# A minibinder for a Gcp-like domain

The binder covers a mostly helical surface, nonpolar with charged edges and an adjoining loop, on a Gcp-like domain-containing protein from the Parcubacteria group. All structures here are modeled, so every binding effect is a prediction rather than a measurement.

Target: MFLYLDTTSGNEINLFLYDQVGRQVDSRTQAIDRDESEKLLVMIKNFLPQAKNIQGIVVVKGPRGRFSAIRSGVVAANLLAFAWDVPVVGIESGENVKSALKHLGEIKNFGEAVLPIYEKGPNIGE

Starting binder, 66 residues: MKEHLKFVAEEILSNPSIKRGVKLFVDSLDKEEKKELRKIFKKVVKENSELSEYGKKLAKAFKEVL

Predicted starting complex, target first:
Amino acid sequence: MFLYLDTTSGNEINLFLYDQVGRQVDSRTQAIDRDESEKLLVMIKNFLPQAKNIQGIVVVKGPRGRFSAIRSGVVAANLLAFAWDVPVVGIESGENVKSALKHLGEIKNFGEAVLPIYEKGPNIGE
Amino acid sequence: MKEHLKFVAEEILSNPSIKRGVKLFVDSLDKEEKKELRKIFKKVVKENSELSEYGKKLAKAFKEVL
């Protein structure tokens, strides 16, 4: 299964599980108030007992969203990819998740990190 | 390599909320998972010791969450 993380929607964390053919098999949403960094890992832990066979991670890396929210999601995705020894890919806001899931199945070099991307204006995401 | 850990380490050192979140995650791992993570952290720190300032940052970050 593939884990999808989106912390960039403002007031909530969204988690999804996809199967090997790209069908969504589970989802969880939790409201947050600028406390996503502290809540995200507990939420994933509670979600993970149902999805212990994670083979890859997709994370929304920006550019839309609060700077701290983007960073929190990307940090969690990179840490989990490392801890589980699975590939991770980033998608931009509004990109098709199915193309990212296909890319995950084709990755042979697990050494690449996902890095956040930001809009260039200082009045965005903060 | 371990670009994942480089980014994570920089965030642990610069962001108290992220550091707390990572520590909670590490504390939630079972004994085998935690043991494997410690091995990998030690390897990454050793492999970056030639850049002593960077290697010190990695070691500090991992010590604060393990």

Each design is compared with the working design, the best so far. Substituted residues belong to the binder, and the residues they touch belong to the target.

## Helix 1 and the contacts around target Phe82

Problem 1. Phe7, in helix 1, packs against Val74, Val75, Leu115 and Pro116; Ile40, in helix 3, touches Phe82. Identify the impact of Phe7→Tyr/Ile40→Lys on binding strength.

Solution. Predicted strength increases greatly, making this the working design. Tyr7 keeps the same partners. Lys40 still touches Phe82, hydrogen-bonds to its backbone and forms a salt bridge with Asp85. These polar contacts plausibly help, though tyrosine may contribute too.

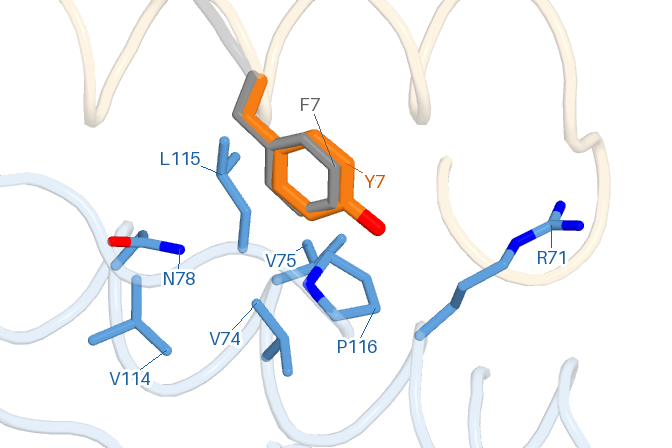
Phe7→Tyr beside Val74, Val75, Leu115 and Pro116, with the old side chain gray, the new orange and target residues blue. Throughout, dashed lines are the polar contacts of just the one model drawn; the text counts only contacts that most of the models share.

Problem 2. Glu11 touches Val75 and forms a salt bridge with Arg71; Val22, in helix 2, contacts Leu41 and Leu79. Does Glu11→Ala/Val22→Arg improve binding, or is it a liability?

Solution. It is a severe predicted liability and is discarded. No reliable binding arrangement emerges. Placing charged arginine among leucines may be costly, but alanine could share the blame.

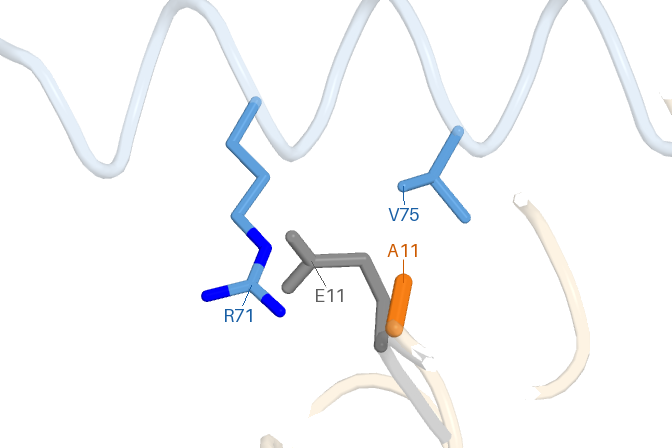
Glu11→Ala near target Arg71 and Val75.

Problem 3. Terminal Met1 touches Ala81, Phe82 and Phe110; Phe41, in helix 3, contacts Leu79 and Phe82. Is Met1→Phe/Phe41→Ile tolerated without loss of affinity?

Solution. No, predicted affinity falls, and the pair is dropped. Phe1 additionally reaches Asp85, while Ile41 loses Leu79, perhaps because it is shorter.

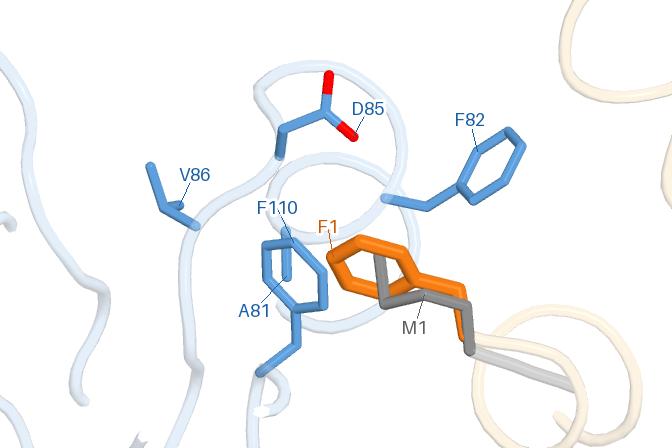
Met1→Phe near target Ala81, Phe82, Asp85 and Phe110.

Problem 4. Leu5 rests on Phe82, and Glu11 contacts Arg71 and Val75. If we introduce Leu5→Ile/Glu11→Asn, does binding go down?

Solution. No, predicted binding goes up, and both are kept. The packing partners remain, and binder Phe25 gains Leu79. The Arg71 salt bridge disappears, so it seems dispensable; which substitution helps is unresolved.

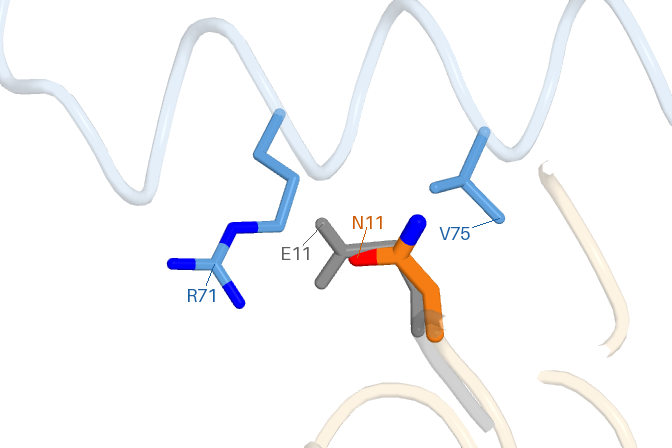
Glu11→Asn beside target Arg71 and Val75.

Problem 5. Asn15, in a loop, grazes Arg71; Lys40 engages Phe82, Ala83 and Asp85. Identify the impact of Asn15→Gln/Lys40→Arg.

Solution. Predicted strength is essentially unaffected, so the working design stays. Gln15 hydrogen-bonds to Arg71, without net benefit. Arg40, also long and positive, preserves lysine's backbone hydrogen bond and salt bridge.

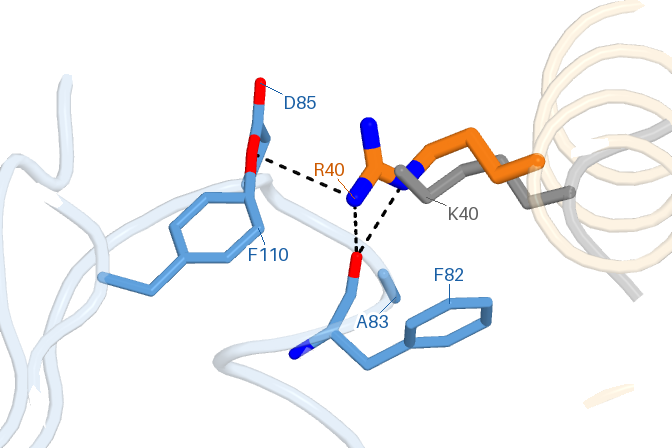
Lys40→Arg near target Phe82, Ala83 and Asp85.

Problem 6. Ser17, in helix 2, brushes Ser37 and Glu38; Lys40 bonds to Phe82 and Asp85. Does Ser17→Asn/Lys40→Arg help or hurt?

Solution. It is predicted to hurt and is set aside. Arg40 behaves as before, and Asn17 remains marginal, while binder Val22 loses Leu41. Comparison with design 5 casts suspicion on Asn17, although Gln15 might have masked a cost of arginine there.

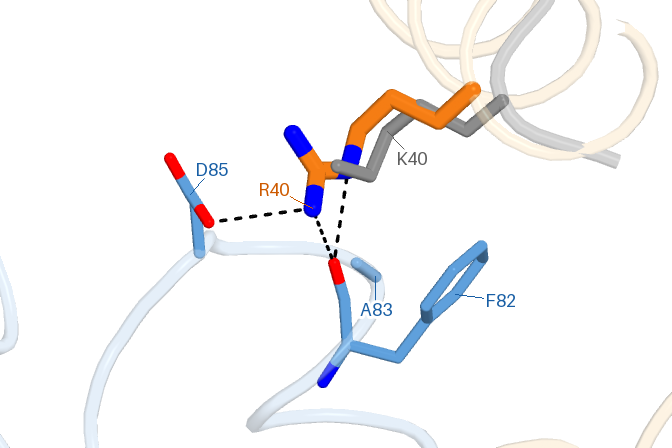
Lys40→Arg beside target Phe82, Ala83 and Asp85.

## Helix 2 and the flanking helices

Problem 7. Phe25 lies against Leu41, Lys45, Leu79 and Leu80; Lys40 pairs with Asp85. Is Phe25→Leu/Lys40→Trp tolerated?

Solution. No, predicted affinity drops sharply, and neither is kept. Leu25 picks up Val42 but loses Leu79 and Leu80. Trp40 packs on Phe82 and Ala83 without lysine's hydrogen bond or salt bridge. Either loss could matter.

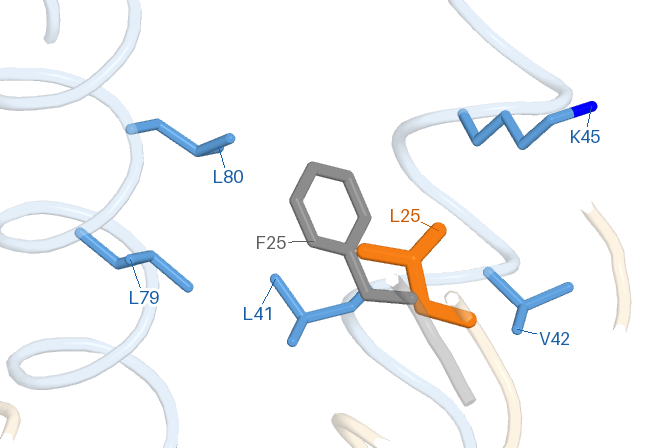
Phe25→Leu among target Leu41, Val42, Lys45, Leu79 and Leu80.

Problem 8. His4, in helix 1, touches Asn78, Glu112 and Ala113; Lys40 bonds to Phe82 and Asp85. With His4→Gln/Lys40→Asn, does binding go down?

Solution. Yes, predicted binding drops, so the pair is rejected. Gln4 adds hydrogen bonds to the backbone of Phe110 and Glu112. Short, neutral Asn40 merely touches Phe82, a loss that may outweigh those gains.

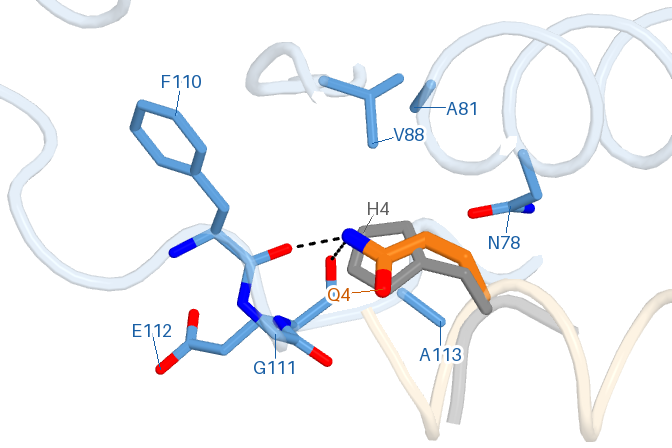
His4→Gln near target Asn78, Phe110, Glu112 and Ala113.

Problem 9. In helix 2, Gly21 barely meets Ser37, Glu38 and Leu41, while Leu24 skims Glu38 and Val42. Identify the impact of Gly21→Met/Leu24→Asp.

Solution. Predicted strength hardly changes, and the working design stands. Met21 packs against Ser37, Leu41, Ser72, Val75 and Ala76; Asp24 makes no lasting contact. Binder Arg20, Val22 and Phe25 lose some packing, possibly offsetting the gain.

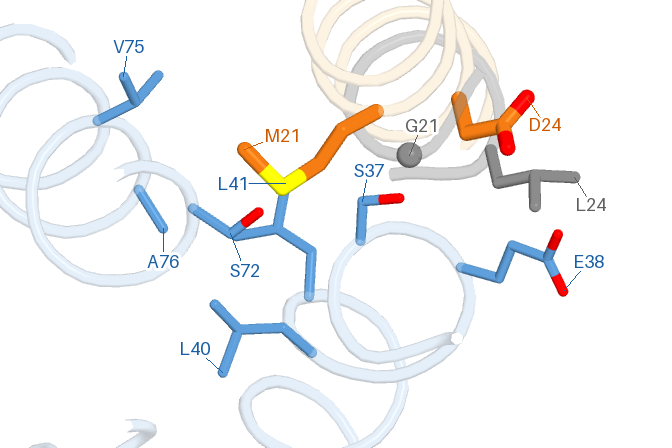
Gly21→Met/Leu24→Asp near target Ser37, Glu38, Leu41 and Val75.

Problem 10. Lys2, near the binder's amino terminus, has no persistent target contact. Does Lys2→Asn improve binding, or is it a liability?

Solution. It improves predicted binding and joins the working design. Asn2 also stays clear of the target, so contacts do not explain the gain.

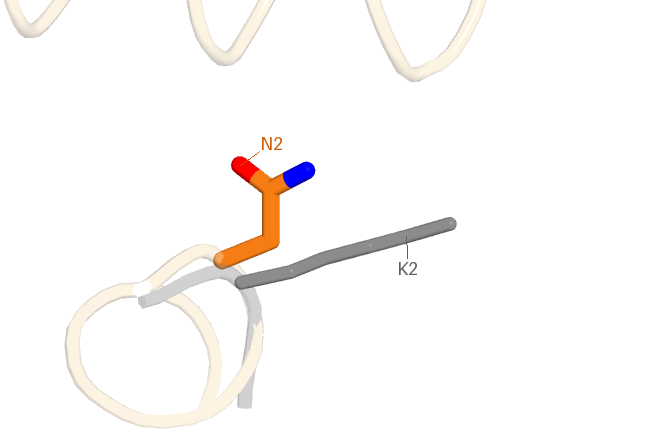
Lys2→Asn, with no target residue near enough to draw.

Problem 11. Glu3, in helix 1, grazes Ala113; Phe41 packs on Phe82. Is Glu3→Met/Phe41→Tyr tolerated?

Solution. No, much predicted affinity is lost, and the pair is discarded. Met3 remains peripheral, Tyr41 scarcely reaches Phe82, and binder Met1 loses Ala81 and Phe110. Tyrosine's hydroxyl may fit poorly in these nonpolar surroundings, though its effect is not isolated.

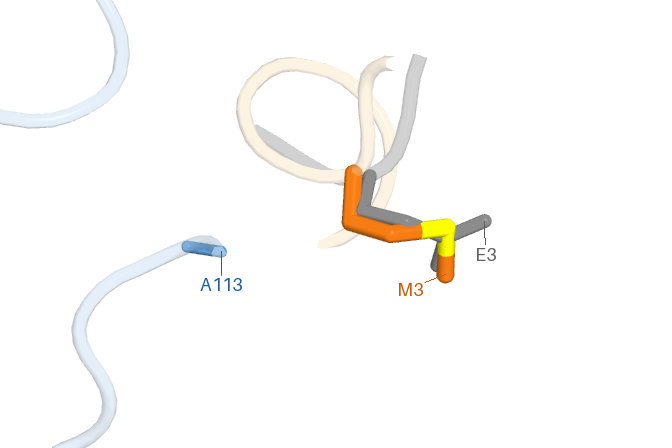
Glu3→Met near target Ala113.

Problem 12. Phe25 contacts Leu41, Lys45, Leu79 and Leu80; Ser28 touches Lys45 and bonds to it through the binder backbone. With Phe25→Trp/Ser28→Leu, does binding go down?

Solution. No, predicted binding rises, giving a new working design. Trp25 trades Lys45 for Ala83. Leu28 loses the hydrogen bond but packs on Val42 and Lys45, and binder Glu33 forms a salt bridge with Lys45. Together, the larger side chains probably cover this nonpolar patch better.

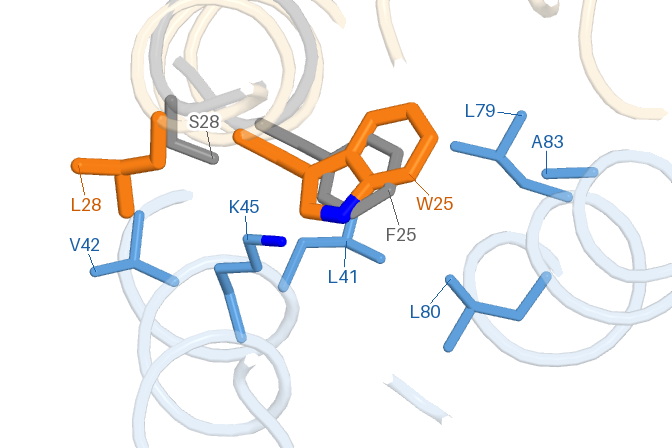
Phe25→Trp/Ser28→Leu beside target Leu41, Val42, Lys45, Leu79, Leu80 and Ala83.

## The amino terminus and the helical face

Problem 13. Asn2 makes no stable contact with the target. Identify the impact of Asn2→Tyr.

Solution. Predicted strength stays about level, so asparagine remains. Tyr2 reaches Phe82, while binder His4 shifts its packing from Glu112 and Ala113 to Ala81 and Phe82. Gains and losses may cancel.

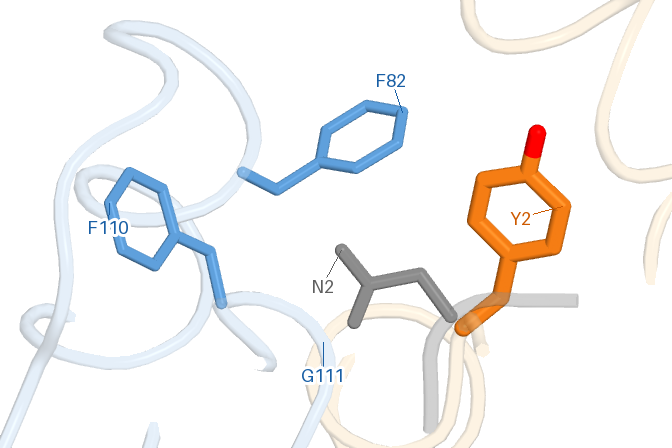
Asn2→Tyr near target Phe82, Phe110 and Gly111.

Problem 14. Leu37, in helix 3, rests against Phe82. Does Leu37→Thr help or hurt?

Solution. It is a major predicted liability, so leucine stays. Thr37 loses steady target contact, and binder Lys40 loses a hydrogen bond to Ala83's backbone. Threonine is shorter, more polar and less suited to helices, which could all contribute.

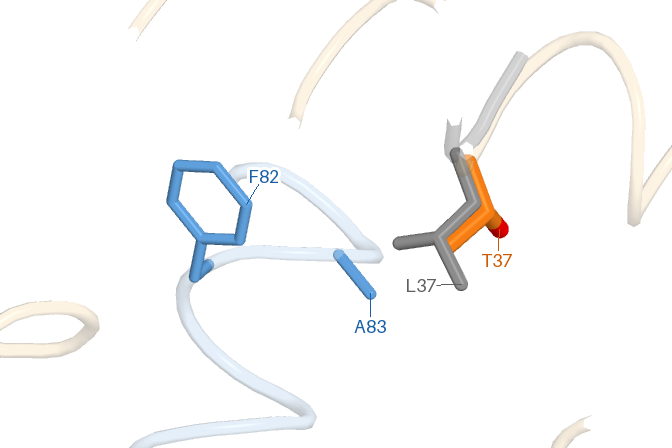
Leu37→Thr near target Phe82 and Ala83.

Problem 15. Val22 touches Leu79; Trp25 spans Leu41, Leu79, Leu80 and Ala83. Is Val22→Leu/Trp25→Leu tolerated?

Solution. No, predicted affinity falls steeply, and both are rejected. Leu22 keeps Leu79, but Leu25 reaches only Leu41 and Lys45. Echoing design 7, this suggests that position 25 needs an aromatic ring's reach.

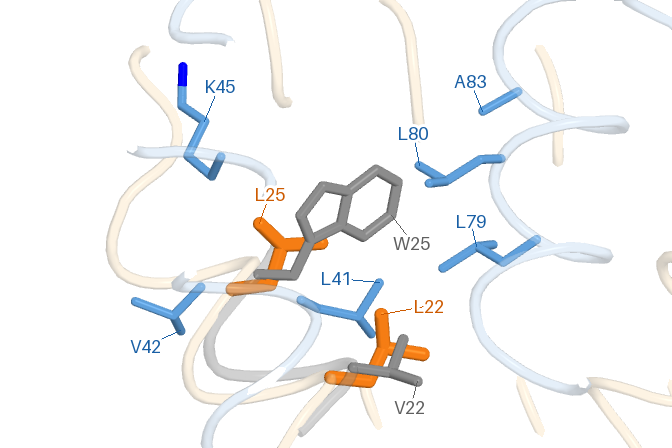
Val22→Leu/Trp25→Leu near target Leu41, Lys45, Leu79, Leu80 and Ala83.

Problem 16. Glu3 brushes Ala113; His4 touches Asn78, Glu112 and Ala113 and bonds to Glu112's backbone. With Glu3→Ile/His4→Tyr, does binding go down?

Solution. Yes, predicted binding drops, and the working design holds. Ile3 has no steady contact. Tyr4 adds Phe110 and Gly111 as partners, moving its hydrogen bond to Gly111's backbone. These contacts leave the decline unexplained.

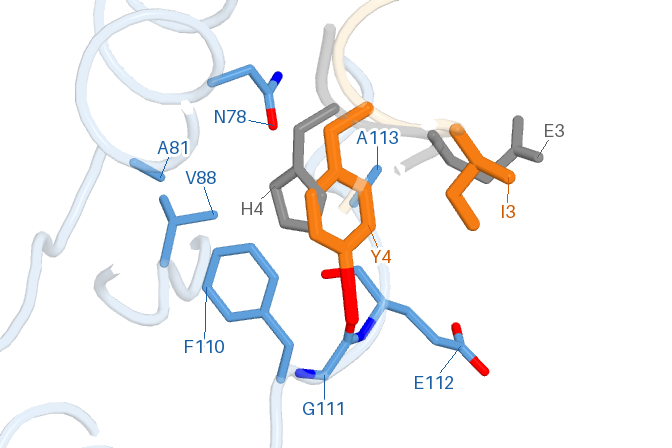
Glu3→Ile/His4→Tyr near target Asn78, Phe110, Gly111, Glu112 and Ala113.

Problem 17. Leu28 contacts Val42 and Lys45; Leu37 contacts Phe82. Identify the impact of Leu28→Met/Leu37→Ala.

Solution. Predicted strength decreases, so neither is adopted. Met28 keeps both partners, whereas Ala37, like threonine earlier, loses Phe82, the likelier cause.

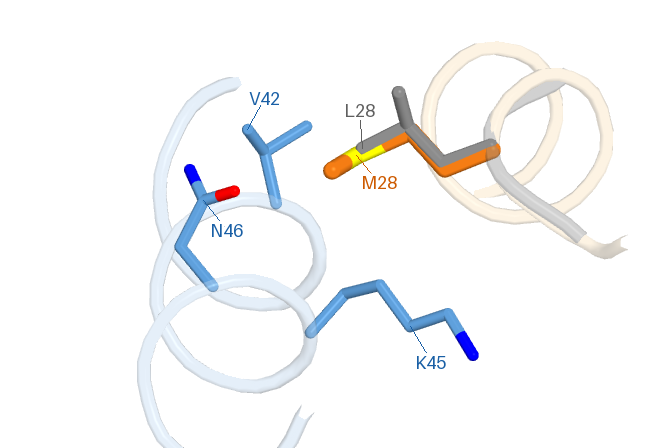
Leu28→Met beside target Val42, Lys45 and Asn46.

Problem 18. Asn11 touches Arg71 and Val75; Lys40 bonds to Asp85 and the backbone of Phe82 and Ala83. Does Asn11→Asp/Lys40→His improve binding, or is it a liability?

Solution. It is a large predicted liability and is dropped. The binder sits differently, with Asp11 only grazing Phe67, Arg71 and Tyr118, and His40 touching Asp85 without a salt bridge. Losing lysine's bonds may contribute, but the shift obscures individual effects.

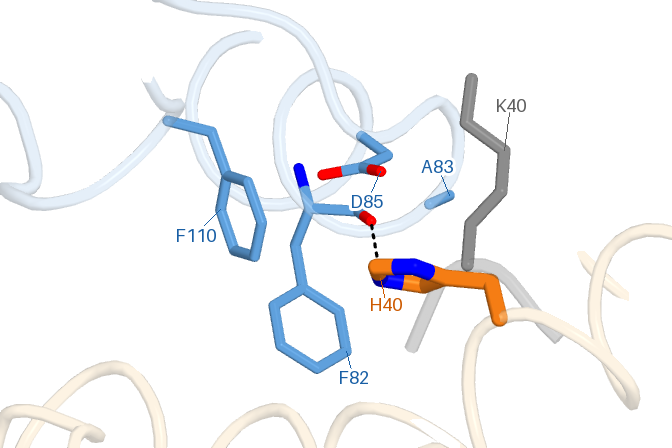
Lys40→His near target Phe82, Ala83 and Asp85, with the previous binder overlaid on the new pose.

## The whole interface

Design 12 is the best overall, with a confidently modeled interface and far better predicted binding than the start. It carries Lys2→Asn/Leu5→Ile/Phe7→Tyr/Glu11→Asn/Phe25→Trp/Ser28→Leu/Ile40→Lys.

Final sequence: MNEHIKYVAENILSNPSIKRGVKLWVDLLDKEEKKELRKKFKKVVKENSELSEYGKKLAKAFKEVL

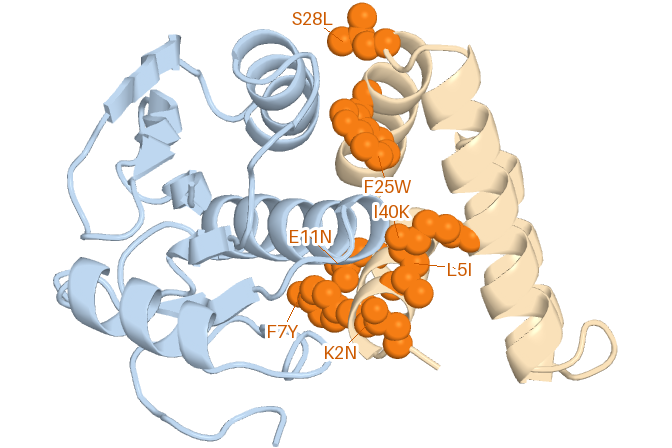
The final complex, with the target pale blue, the binder pale orange and side chains that differ from the start as orange spheres.

The predictions favor nonpolar packing bordered by polar bonds. Binder position 25 suits a large aromatic against target Leu41, Leu79 and Leu80, with Val22 and Leu28 alongside. Target Phe82 is best covered by binder Ile5, Leu37 and Phe41, with leucine at 37 the most directly supported. Position 40 favors a long, positive side chain that reaches target Asp85 and the nearby backbone. In helix 1, the favored combination has His4 by the target loop, aromatic Tyr7 against Val74 and Leu115, and neutral Asn11 by Arg71.

The predictions argue against shortening position 37 and, on evidence from paired substitutions, against leucine at 25, arginine at 22, replacing Phe41 or removing the charge at 40. Extra contacts alone do not ensure better predicted binding.